Side-chain replacements in a minibinder against an ArsR family regulator

The target is an ArsR family transcriptional regulator from Alphaproteobacteria.

Target sequence: MDNLSDTFFALSDPTRRAILLRLSKGDATVGELASPFEMSAPAITKHLKILERSGLIRKEKDGQLRRCILQEKPLKGASEWLEHYSHFWEGSFAQLDDTLKVLVAEEDAE

Starting binder sequence: SRTEELERIVDETGLLPTEKKVMKILIYGEAAGFSVRQLRDMLAKSNPIAADAFEILFITLRTMNLPKELKEVLEKVENQ

Predicted structure:
Amino acid sequence: MDNLSDTFFALSDPTRRAILLRLSKGDATVGELASPFEMSAPAITKHLKILERSGLIRKEKDGQLRRCILQEKPLKGASEWLEHYSHFWEGSFAQLDDTLKVLVAEEDAE
Amino acid sequence: SRTEELERIVDETGLLPTEKKVMKILIYGEAAGFSVRQLRDMLAKSNPIAADAFEILFITLRTMNLPKELKEVLEKVENQ
């Protein structure tokens, strides 16, 4: 199983995506991550192990605490892979884009 | 206009084509008053794979060192 497969498995879960978004704003300890998600330490740790296996995060000791640090490289790899398959969703993106542009133009005209 | 100026900034970045498209959706979504969650849900109604791709690309954009104007859009759609 390659690194890209681990990356997409890690990204398949909405809780893990929310964790990554939080880490994009700065490092966090396990305790700091557990509180906003209203999860027990064991529950959040299970998600963090999956993220660590994929390389999306790494952990560093900070005295008696462990800090989770986002690693952007596998995300960029996933983005590059998605680019090769953009035909599957680019029509949906284009439709949404067109809808939003009409809505913005209508608001400006009022 | 502000949205047209922001689109020009996006076009000048080194972002991948799909990343640029997502960033432009976010620009107009913010202007229309939508959150990133609402935009994702709109995609999910017709194409759940597109919604997942959109979310992954949004997270990726959040990790990047983008021009300040684009970072502000990302913060606004996340908080709306």

Every structure and binding outcome described here is a computational prediction, not a measurement.

After L43->N, in helix 3, the binder is predicted to hold the target about as tightly as the starting design, which serves as the reference until a mutant betters it. The leucine lies against target S92, F93 and L96. The asparagine keeps F93, gives up L96 and hydrogen-bonds to S92, so a polar contact may offset the lost packing. L43 is retained.

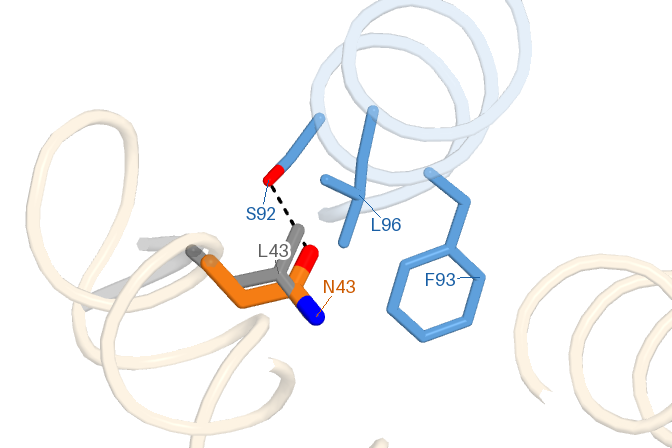
Binder L43->N beside target S92, F93 and L96, with the old side chain gray, the new one orange and target residues blue. In every panel, a dashed line is a polar contact in that particular model; a bond that most other predictions lack is treated as absent in the text.

Carrying R62->N, in helix 4, the binder is improved in predicted binding. Both side chains touch target L21, but the arginine holds its positive charge close to that of target K25. A neutral amide probably relieves this repulsion. Nearby, binder I59 gains contact with target L20 and L21, and binder T60 replaces binder E19 as the hydrogen-bond partner of target S79. This mutant becomes the reference.

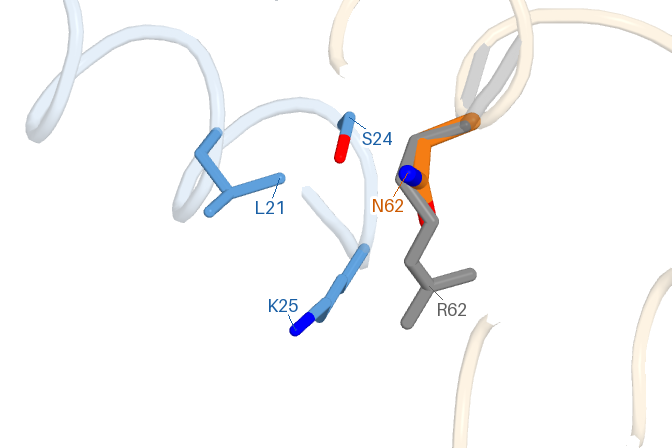
Binder R62->N with target L21, S24 and K25.

E55->K, also in helix 4, is likely to be strongly detrimental to binding. The glutamate rests against target R17 and forms a salt bridge with it. Lysine loses both interactions and sets like charges side by side, the probable source of the penalty. Binder I59 also withdraws from target L20 and L21. The replacement is discarded.

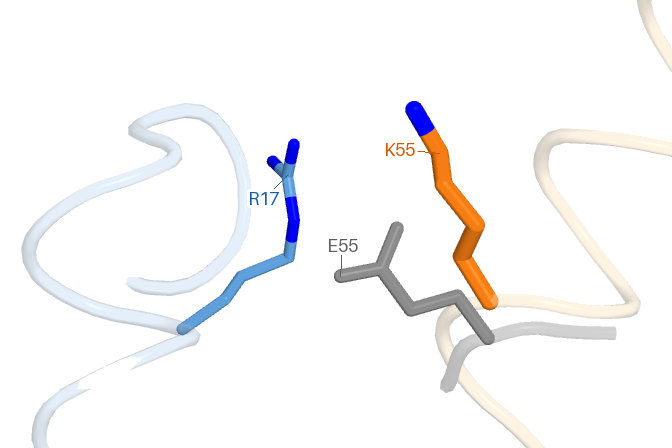
Binder E55->K with target R17.

The modeled complex suggests that E55->R greatly loosens binding relative to the reference. Unlike lysine, arginine still packs against target R17, but it too exchanges the salt bridge for repulsion. Charge therefore appears to matter more here than contact alone, and E55 stays.

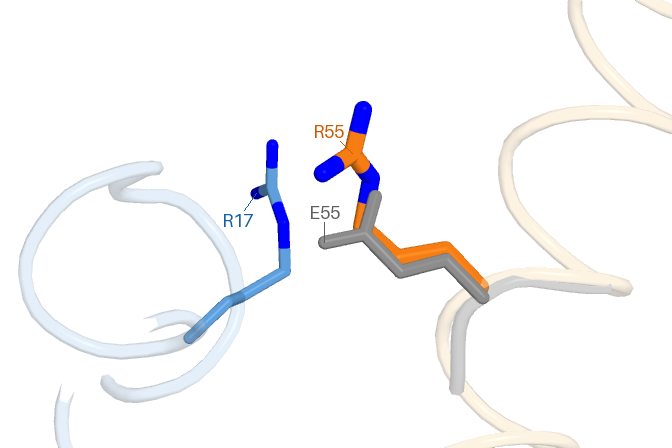
Binder E55->R with target R17.

The T63->V mutant is predicted to bind about as well as the reference. In helix 4, the threonine touches target L70 and E72. Valine, similar in shape but wholly nonpolar, also reaches target S24 and L75. The wider contact brings no evident advantage, and T63 is kept.

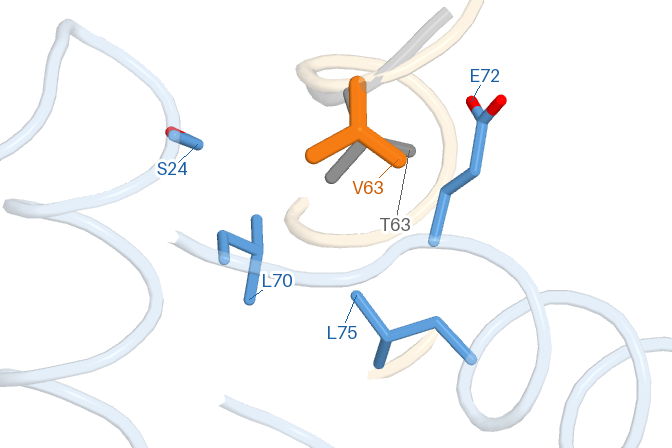
Binder T63->V with target S24, L70, E72 and L75.

After A50->F, in helix 4, the binder is expected to hold the target more loosely than the reference does. The alanine methyl sits against the rings of target W89 and F93, whereas phenylalanine meets F88, W89 and S92. Binder N47 loses its hydrogen bonds to target S92 and the F88 backbone, and binder I49 leaves target W89. The large ring seems to displace its own neighbors, and it is not adopted.

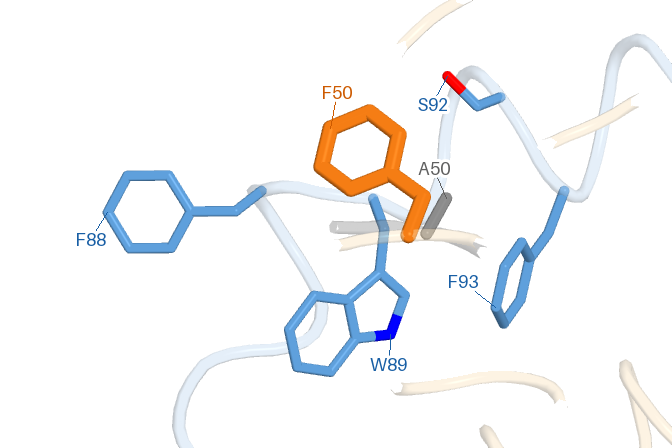
Binder A50->F with target F88, W89, S92 and F93.

Carrying I25->F, in helix 2, the binder is impaired in modeled binding. Isoleucine contacts target F93, L96 and D97, and phenylalanine trades D97 for L100. Binder K21 and A50 both lose touch with target F93, suggesting that the rigid ring, though hydrophobic, disturbs the fit around that residue. The reference stands.

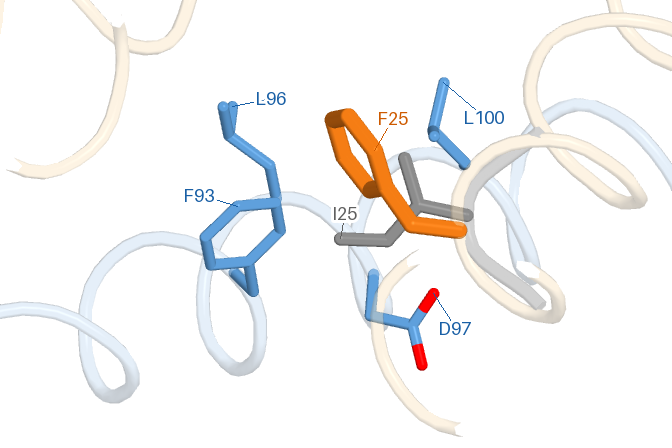
Binder I25->F with target F93, L96, D97 and L100.

I25->E is predicted to be highly detrimental to binding. Of the isoleucine's partners, glutamate keeps only target F93, and the salt bridge from binder E7 to target K101 disappears as well. A carboxylate is presumably costly to bury on this largely nonpolar surface, particularly near the acidic target D97. I25 remains.

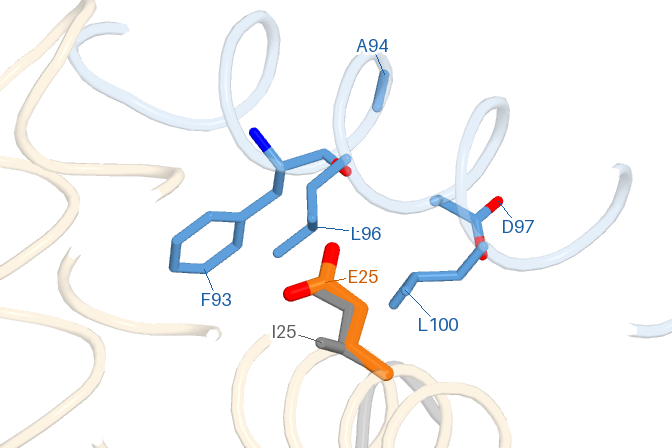
Binder I25->E with target F93, A94, L96, D97 and L100.

The modeled complex suggests that A31->L, further along helix 2, leaves binding essentially unchanged. Alanine already touches target V104, and the larger leucine finds no further partner. The salt bridge between binder E7 and target K101 is again absent, here without evident cost. The replacement is not carried forward.

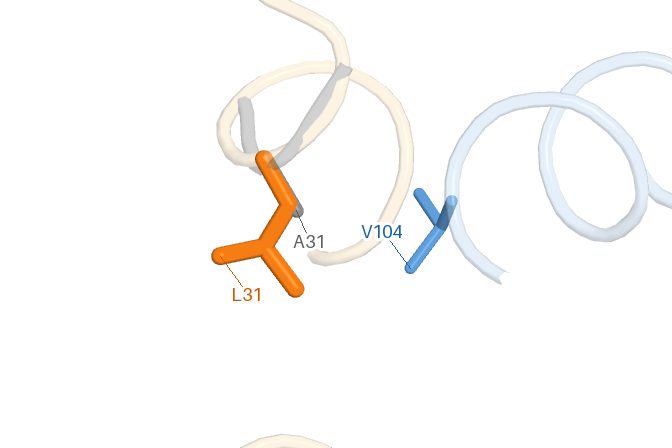
Binder A31->L with target V104.

The A32->I mutant is computed to bind about as well as the reference. This helix 2 alanine only grazes target L100, L103, V104 and E107. Isoleucine settles against L103, V104 and E107, but binder A31 loses V104, so the gain may be partly a redistribution of packing. A32 is retained.

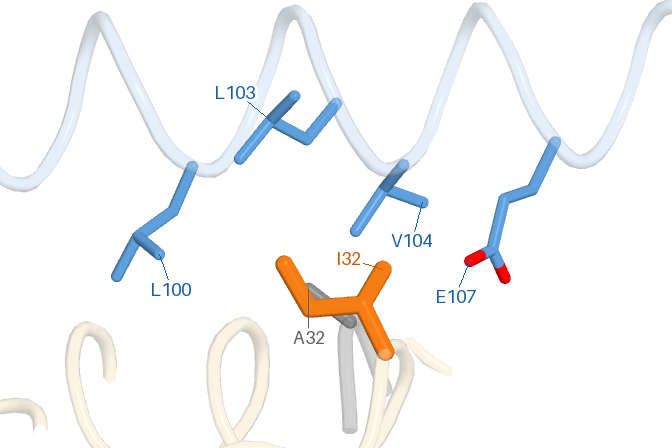
Binder A32->I with target L100, L103, V104 and E107.

After N62->E, the binder is predicted to hold the target more loosely than the reference does. Glutamate touches target L21 as asparagine does, and forms no salt bridge with target K25. The hydrogen bond to target S79 passes from binder T60 back to binder E19. These contacts do not clearly explain the loss, although the results for both arginine and glutamate would fit a site that prefers an uncharged residue. N62 stays.

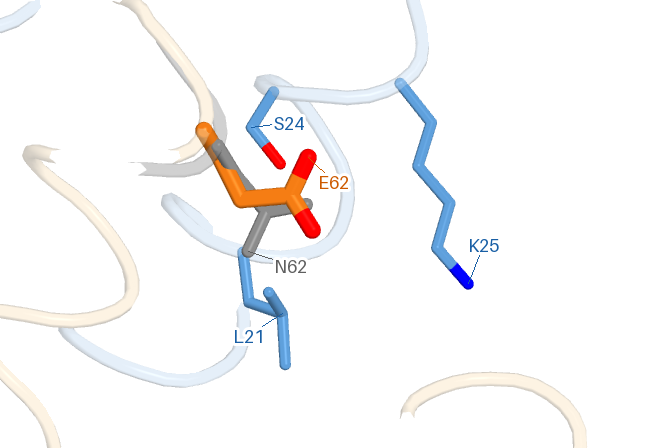
Binder N62->E with target L21, S24 and K25.

Carrying E78->Y, in helix 5, the binder is about unchanged in predicted binding. Tyrosine preserves the contact with target L21 and lies along target K25 in place of the glutamate's salt bridge. That lysine now pairs with binder E75 and hydrogen-bonds to binder N62, which may compensate. The reference keeps E78.

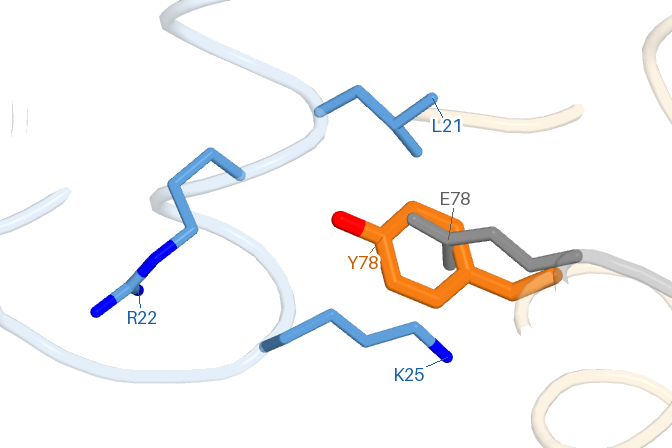
Binder E78->Y with target L21, R22 and K25.

A50->Y is likely to be detrimental to binding relative to the reference. Like phenylalanine, tyrosine leaves target F93 and meets F88, W89 and S92. It makes its own hydrogen bond to the target F88 backbone, yet binder N47 again loses its hydrogen bonds and binder I49 its contact with target W89. Both aromatic mutants point to a shortage of room, and A50 is kept.

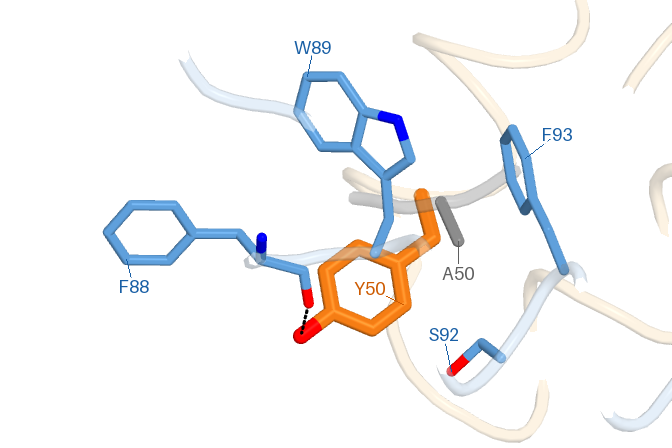
Binder A50->Y with target F88, W89, S92 and F93.

The modeled complex suggests that I59->K, in helix 4, loosens binding severely. Isoleucine nestles among target R17, L20, L21 and L75, while lysine makes no consistent contact. A positive charge probably suits neither the leucines nor the arginine. The disturbance extends to binder L16, T18 and E19, which respectively lose packing with target E80, a backbone hydrogen bond to E83 and a salt bridge with K76. I59 remains.

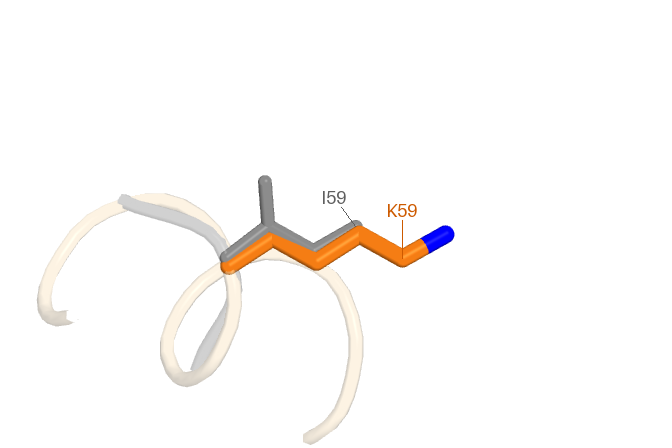
Binder I59->K, with the old binder superimposed on the new pose and no target residue near enough to draw.

The A53->M mutant is expected to bind about as well as the reference. In helix 4, alanine touches target W89, and methionine extends to target L82 too. Meanwhile binder I56 loses target L82 and binder I59 loses target L75, so the changes may cancel. Methionine is not adopted.

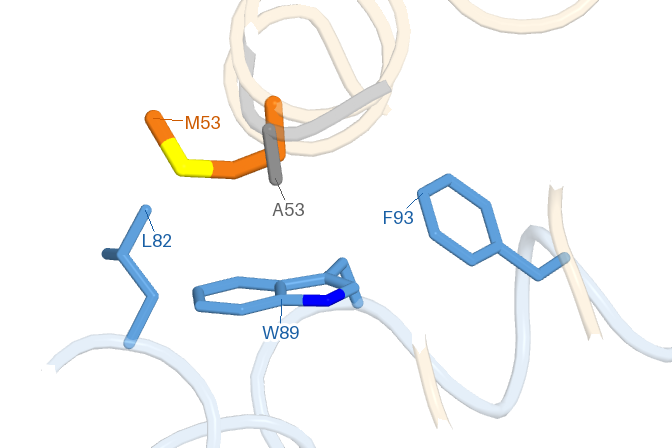
Binder A53->M with target L82, W89 and F93.

After A53->V, the binder is predicted to hold the target more tightly than the reference does. Valine adds target L82 to the alanine's contact with W89, with the same losses at binder I56 and I59 seen for methionine. Binder T18 gains target W89 and binder E19 regains its hydrogen bond to target S79, while binder I25 leaves target D97. Direct contacts do not distinguish valine from methionine, but a compact, branched side chain may fill the space with less loss of flexibility. This replacement is kept.

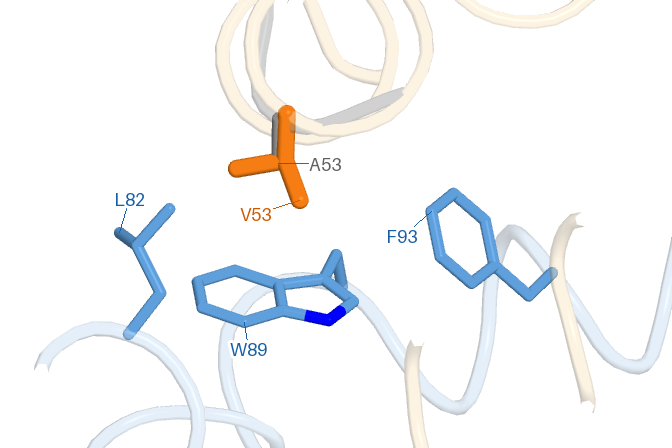
Binder A53->V with target L82, W89 and F93.

The best design of the series combines R62->N and A53->V. It is predicted to bind far better than the starting design, and its interface is modeled with confidence.

Final binder sequence: SRTEELERIVDETGLLPTEKKVMKILIYGEAAGFSVRQLRDMLAKSNPIAADVFEILFITLNTMNLPKELKEVLEKVENQ

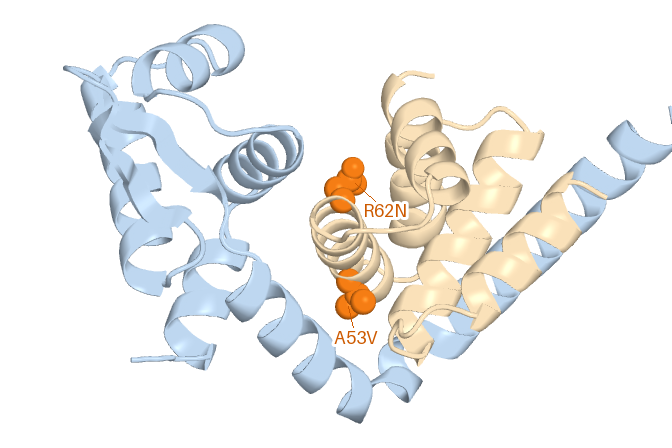
The whole final complex, with the target pale blue, the binder pale orange and the side chains from R62->N and A53->V as orange spheres.

The predictions favor a binder that covers the target's nonpolar helical surfaces with aliphatic side chains of fitting size. Binder helix 4 carries much of the interface, with I59 against target L20 and L21, valine at position 53 against target L82 and W89, and a small residue at position 50 against target W89 and F93. Helix 2 contributes I25 against target F93 and L96. Among polar positions, the models favor an acidic residue at binder position 55, paired with target R17, and a neutral amide at position 62, near target K25.

The same predictions argue against positive charge at binder positions 55 and 59, either charge at 62, negative charge at 25, and aromatic bulk at 25 or 50. Binder positions 31, 32, 43, 63 and 78 each tolerate the replacement tried without a predicted gain, so added contact alone appears to matter less than side-chain size and charge that match the local surface.